The target was the PAS domain S-box protein from Geovibrio.

Target sequence: MDSRRSTEEKSVSAYRGGYSYTPKNFLNDEQRFSERIFLVIDALSGQVLDASAAALRFYGYSFERITSMKITEINTLPYFVVMKKRLDAARKPKSNFIFPHRLADGRVKDVEVISSVLIMEGRKCLLSEIKDITENNLATG

Starting binder sequence: MKVHMSLEMMERFQIFLVDELEENDIKEGIMEDPDGNGSADFIVIANPKTPGAEERLDKAYEKFLKQWEEEQRQ

Structure prediction before any mutation:
């Protein structure tokens, strides 16, 4: 019996953060398994809907944990500032921000967030690539 | 406050809030879609440390509703 039979479990993905979603195609395989850090965020609620493997390593959360979080639990700016920036990003095809993000271990990093709009099943989402820019500040010293 | 509205109305309402209120007026907000049917609950809490924030939030909501209803009649 090959391993394909043992991996064809019938389980359906569980829901996240009060939404009844199974986000199957938010990230493609290249994005999901690359070294690039991606998050997919619901533009209205701020809910994290998907995260690349590199994102899990960078932030220090399990997939189940991070997809139960709102971006406002990661972005350390005041709630309303984060909400405004998210809505602004949702009104443009592409946006770029610099934010302080807190990791699971409590460290705060300056990150560049490059967001584009993604519409999936009638919902407006942000596909955000995250770049740690802490080392970029050392050269200006 | 807690409100329930369609997702279309919710997007407009959130944009209205960011345009109408100041950075420190809102302490937190939670949007939930318990039924998955194209509408959502939005719980928004005025910042208790900002004088007048609750009144400004309430007035912003009333102003939004008035504008929304006028647009639906046109």
């Amino acid at each position: 019996m090959d391993s394909r039979r043992s991996t064809e479990e019938k389980s359906v993905s569980a829901y996240r953060g009060g939404y009844s979603y199974t986000p199957k195609n938010f990230l493609n395989d290249e994005q999901r398994f690359s070294e690039r850090i991606f998050l997919v965020i619901d533009a209205l609620s701020g809910q994290v809907l998907d995260a690349s493997a590199a994102a899990l390593r960078f932030y220090g959360y399990s997939f189940e944990r991070i997809t139960s979080m709102k971006i406002t639990e990661i972005n350390t700016l005041p709630y309303f500032v984060v909400m405004k920036k998210r809505l602004d990003a949702a009104r443009k095809p592409k946006s770029n921000f610099i934010f302080p993000h807190r990791l699971a271990d409590g460290r705060v990093k300056d990150v560049e967030v490059i967001s584009s709009v993604l519409i999936m099943e009638g919902r407006k989402c942000l596909l955000s690539e995250i770049k740690d820019i802490t080392e970029n500040n050392l050269a200006t010293g | 406050m807690k409100v329930h509205m369609s997702l279309e109305m919710m997007e407009r309402f959130q944009i209205f809030l960011v345009d109408e209120l100041e950075e420190n007026d809102i302490k937190e907000g939670i949007m939930e879609d318990p039924d998955g049917n194209g509408s959502a609950d939005f719980i928004v809490i005025a910042n208790p440390k900002t004088p007048g924030a609750e009144e400004r939030l309430d007035k912003a909501y009333e102003k939004f509703l008035k504008q929304w209803e006028e647009e639906q009649r046109q």

All structures and binding effects described here were computed, and however plausible, they remain unmeasured predictions.

The first variant carried the binder mutations Q14->N + F42->P. Q14, in helix 1, had hydrogen-bonded to the backbone of target L44 and contacted M83 and L87, while F42, in strand 3, grazed target Y79 and M83. Predicted binding was greatly reduced, and no reliable complex emerged. Asparagine may have been too short for the hydrogen bond, or proline may have disrupted the strand.

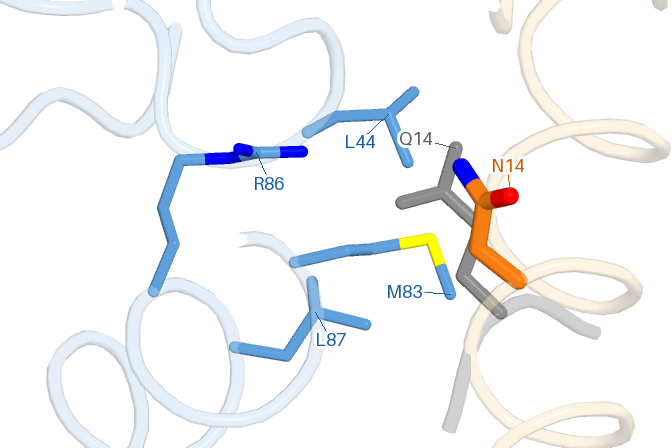
Q14->N near target L44, M83 and L87, with the old side chain gray, the new one orange and target residues blue. These views use one predicted model apiece and draw its polar contacts as dashes; the text follows the consensus of the predictions, so the two can differ.

L7->A + E23->Q altered a helix 1 leucine that brushed target L44 and a loop glutamate resting against target V81. The variant ranked far worse and could not be placed with confidence. These modest contacts did not explain so large a loss.

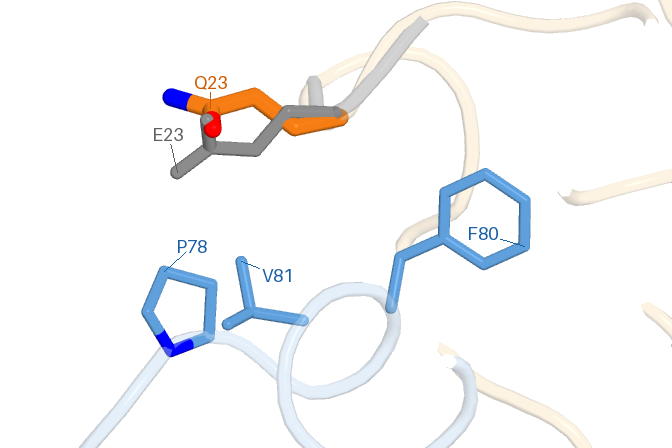
E23->Q overlaid on the parent pose, near target P78, F80 and V81.

In E11->D + D33->N, the original helix 1 glutamate had touched target L44 and formed a salt bridge with K124, and the loop aspartate had touched target Y19. The calculation strongly disfavored the pair. The pose shifted, D11 kept only L44, and N33 had no stable contact. Aspartate, one methylene shorter, perhaps could not reach the lysine.

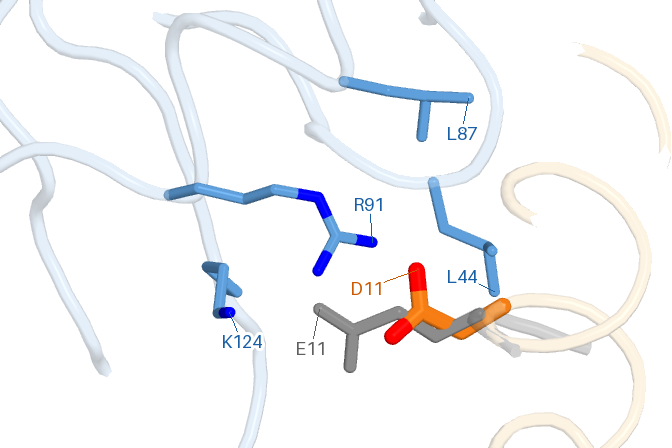
E11->D near target L44, L87, R91 and K124.

L17->Y + D33->S replaced a helix 1 leucine lying against target F80, along with the aspartate at target Y19. By the model, this variant was far less likely to bind, and it had no dependable pose. Tyrosine may have been too bulky beside F80, although its effect was not isolated.

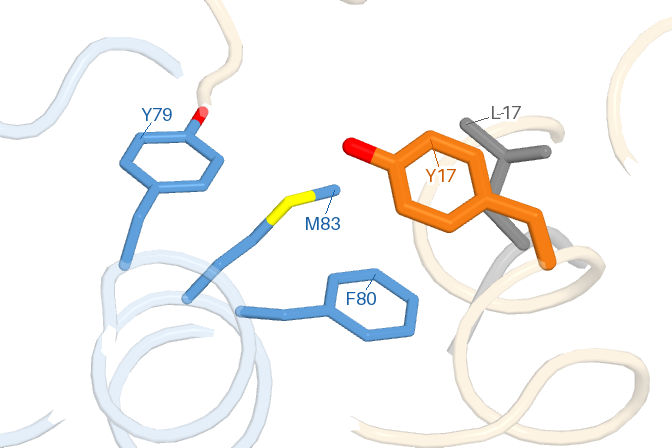
L17->Y overlaid on the parent pose, near target Y79, F80 and M83.

L7->E + E23->D returned to the residues bordering target L44 and V81, respectively. It ranked worse. E7 settled against L44 and D23 formed a salt bridge with target K84, but the bridge from binder E11 to target K124 disappeared. The new ion pair apparently did not compensate for what was lost.

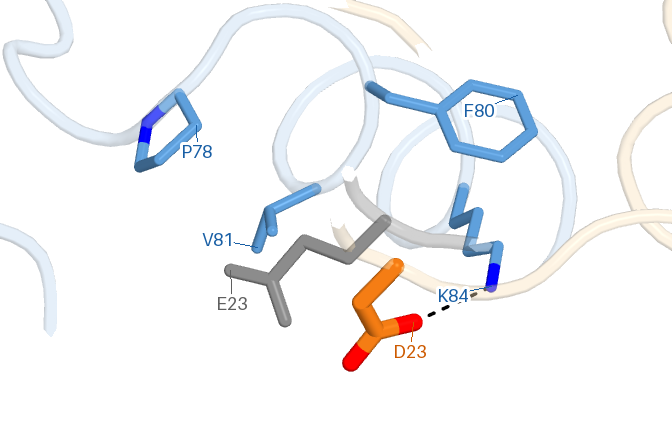
E23->D near target F80, V81 and K84.

E11->Q + Q14->N changed both helix 1 residues with polar links to the target, the salt bridge to K124 and the hydrogen bond to the L44 backbone. Predicted binding fell sharply, leaving no trustworthy pose. Removing one residue's charge and shortening the other could have broken both links.

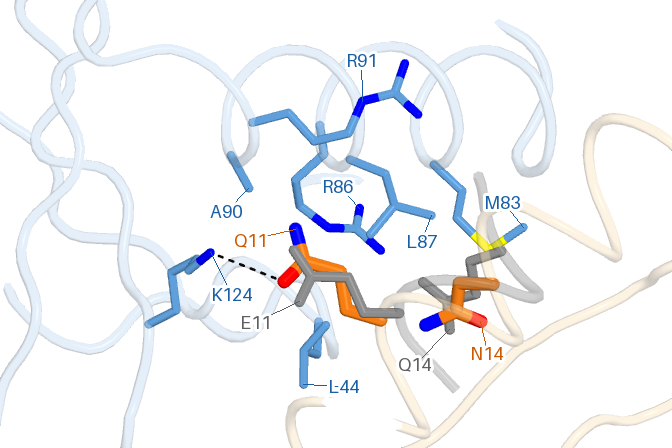
E11->Q + Q14->N near target L44, M83, L87 and K124.

V18->F concerned a helix 1 valine nestled among target F80, M83 and K84. The mutation was heavily disfavored by the calculation, which found no convincing arrangement. A phenyl ring was probably too large for this spot on the target helix.

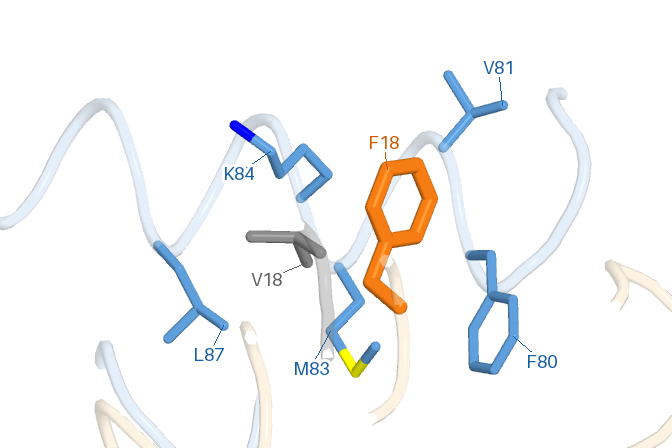
V18->F near target F80, M83, K84 and L87.

V18->I + F42->Y enlarged the same valine and added a hydroxyl to the ring skirting target Y79 and M83. The result ranked worse. I18 retained the valine's contacts and reached target L87 too, while Y42 remained peripheral. The contacts offered no clear cause, and the added one did not translate into a gain.

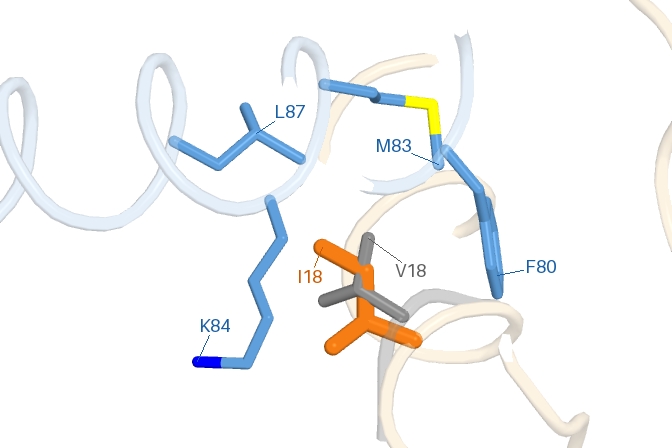
V18->I near target F80, M83, K84 and L87.

V18->Q + E28->R paired another change at that valine with a charge reversal in strand 2, where E28 lightly touched target Y79. The model judged binding much less likely and gave no firm pose. A longer, polar side chain plausibly suited the nonpolar surface of target F80 and M83 poorly, though the arginine may have contributed.

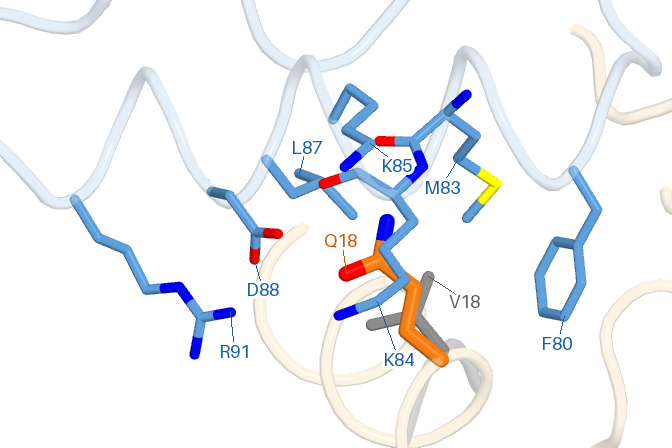
V18->Q overlaid on the parent pose, near target F80, M83, K84 and L87.

E22->I + M31->D affected a loop residue at the edge of target F80 and a strand 2 methionine that lay against target L44 and S45, with a backbone hydrogen bond to K70. Predicted binding was reduced. I22 stayed marginal, D31 had no lasting contact, and the pose moved. Binder Q14 and I15 lost target M83 and R91, respectively, and binder E23 traded V81 for Y79. A short, charged residue was probably a poor substitute for methionine beside L44.

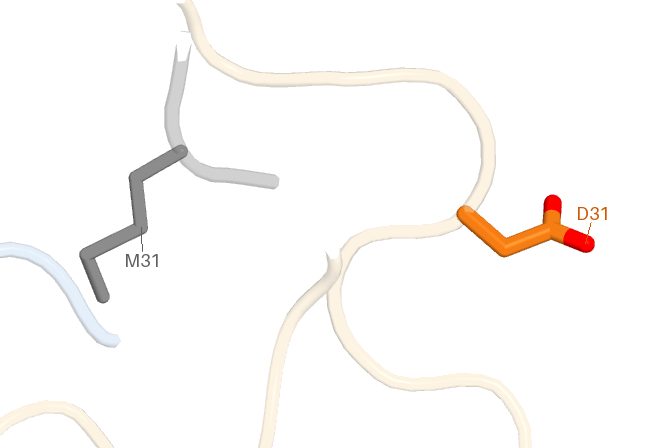
M31->D, with the old binder overlaid on the new pose.

M31->L + F42->P changed that methionine again, together with the phenylalanine near target Y79 and M83. The variant ranked far worse, and its position on the target was unresolved. Proline lacks the backbone NH used in strand pairing and was a likely culprit, but the branched leucine could not be excluded.

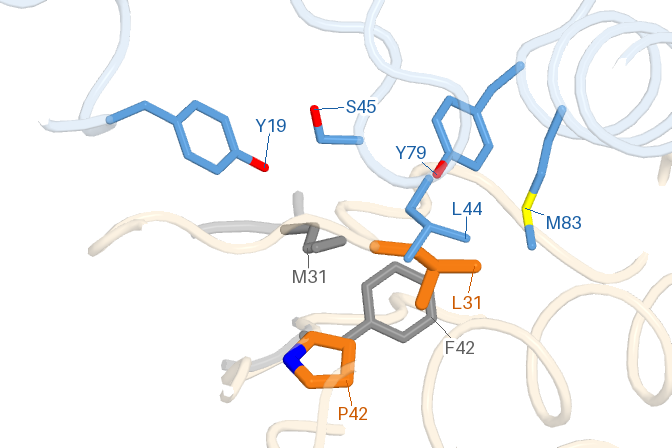
M31->L + F42->P overlaid on the parent pose, near target L44, S45, Y79 and M83.

G29->F + D33->G replaced a strand 2 glycine, whose backbone hydrogen-bonded to target Y79, and the aspartate touching target Y19. The calculation disfavored it. F29 preserved the bond and added contacts with Y79 and M83, whereas G33 made no steady contact. The ring may have crowded its surroundings, or glycine may have loosened the loop.

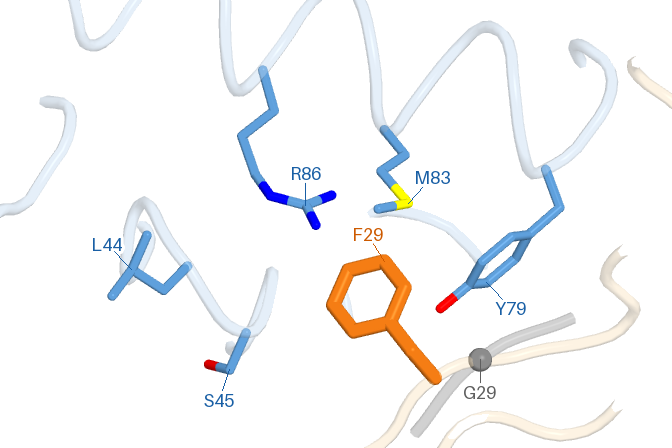
G29->F near target L44, Y79 and M83.

D33->P changed only the loop residue beside target Y19. Predicted binding was improved, and this variant became the parent sequence. P33 had no persistent target contact, so the interface did not explain the gain. Proline may have stiffened the loop in a useful shape, and the Y19 contact appeared dispensable.

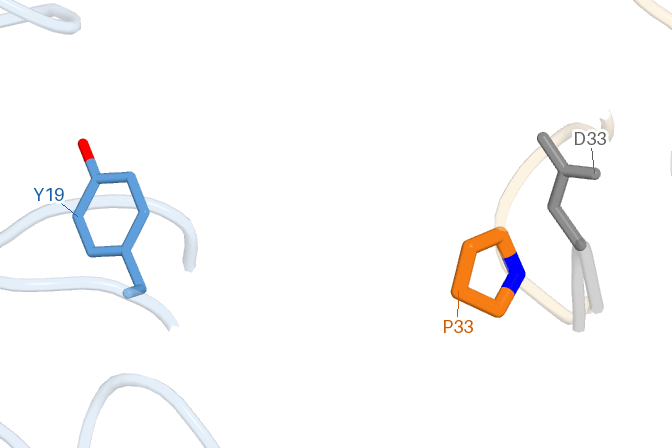
D33->P near target Y19.

L21->K replaced a loop leucine that leaned on target F80. The variant was predicted to bind far worse than the new parent sequence, and no credible complex was obtained. A charged, flexible lysine presumably could not reproduce leucine's hydrophobic cover of the ring.

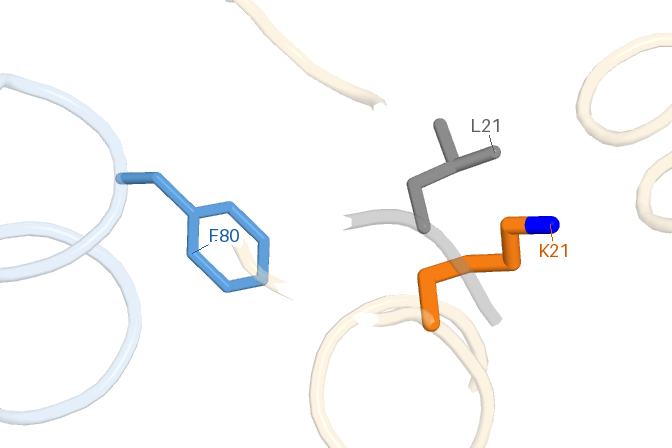
L21->K near target F80.

V18->F was then repeated with P33 present, where the valine contacted target F80, M83, K84 and L87. It ranked far worse. F18 kept those neighbors and added Y79, while binder D19 gained a salt bridge to K84 and binder E23 reached F80. However, binder Q14 lost its packing against L44 and M83, and binder L21 left F80. The ring seemed to make room by displacing useful contacts.

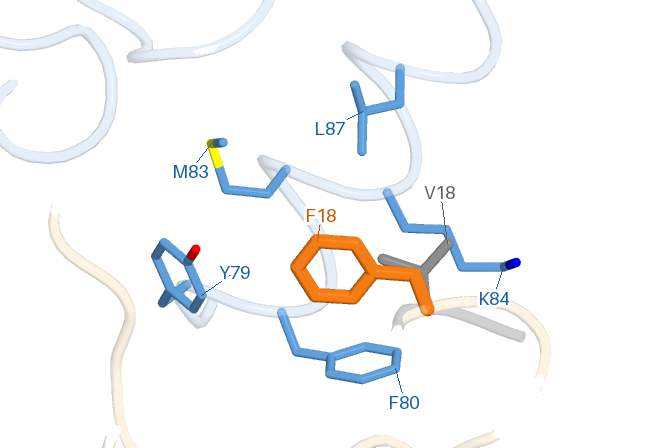
V18->F near target Y79, F80, M83, K84 and L87.

K27->R + F42->W changed two peripheral residues, K27 in strand 2 grazing target Y79 and F42 grazing Y79 and M83. The pair was favored by the calculation and carried forward into the parent sequence. R27 remained marginal, but W42 packed against both target residues and hydrogen-bonded to Y79. Binder L17 regained F80, while binder V18 lost M83 and L87. The indole's larger surface and NH donor offered a likely explanation, although neither mutation was tested alone.

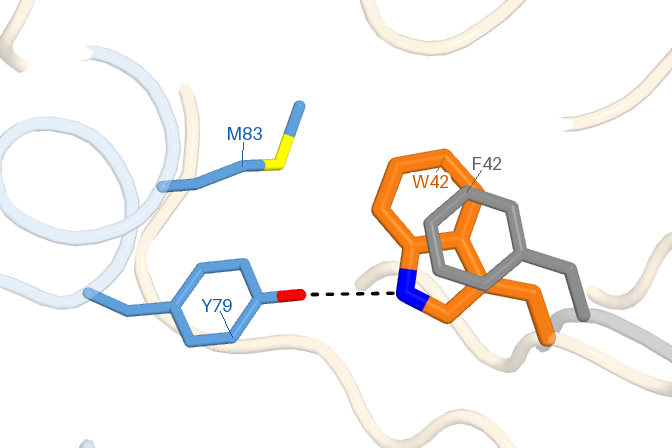
F42->W near target Y79 and M83.

L17->M altered the helix 1 leucine in contact with target F80. By the model, the variant was less likely to bind. M17 still touched F80, but binder W42 lost both its hydrogen bond and its packing with target Y79. Leucine's compact shape may have helped to keep the tryptophan in place.

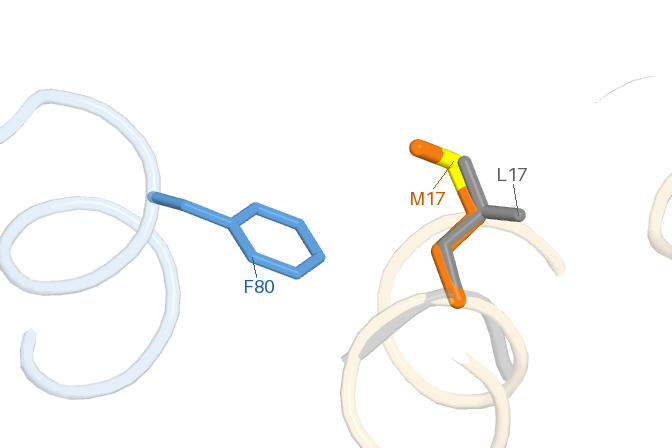
L17->M near target F80, with the old binder overlaid on the new pose.

The best design overall therefore carried K27->R + D33->P + F42->W. It ranked far better than the starting design, and its interface was predicted with confidence.

Final binder sequence: MKVHMSLEMMERFQIFLVDELEENDIREGIMEPPDGNGSADWIVIANPKTPGAEERLDKAYEKFLKQWEEEQRQ

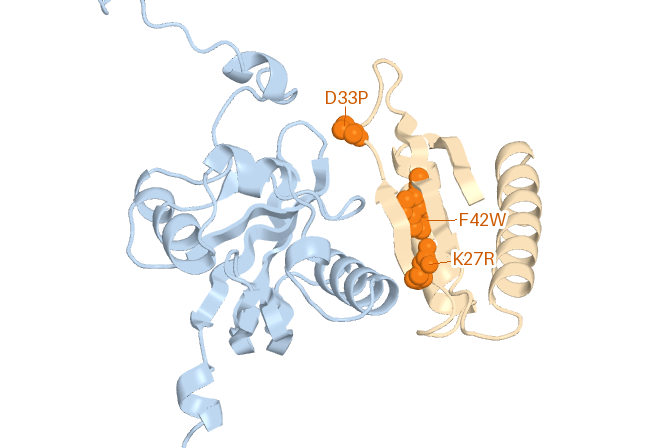
The final complex, with the target pale blue, the binder pale orange and side chains differing from the start as orange spheres.

The predictions favored a binder that closely covered two regions of the target. Around the helix bearing target Y79, F80 and M83, they favored the binder's hydrophobic L17, V18, L21 and I26, with valine preferred at position 18 and E23 against target V81. They also favored W42, an aromatic hydrogen-bond donor facing Y79, which was introduced alongside R27. Around target L44, the preferred binder residues were a glutamate at 11 long enough to reach target K124, a glutamine at 14 bonding to the L44 backbone, and a methionine at 31 lying on L44 and S45 with its backbone bonded to K70. Proline was favored in the loop at position 33.

The clearest features to avoid, by the calculation, were a bulky ring at binder position 18, lysine at 21 and methionine at 17. Shorter side chains at 11, 14 and 31 and proline in strand 3 were also suspect, though seen only in paired mutations. Added contacts were not favored when they displaced existing ones.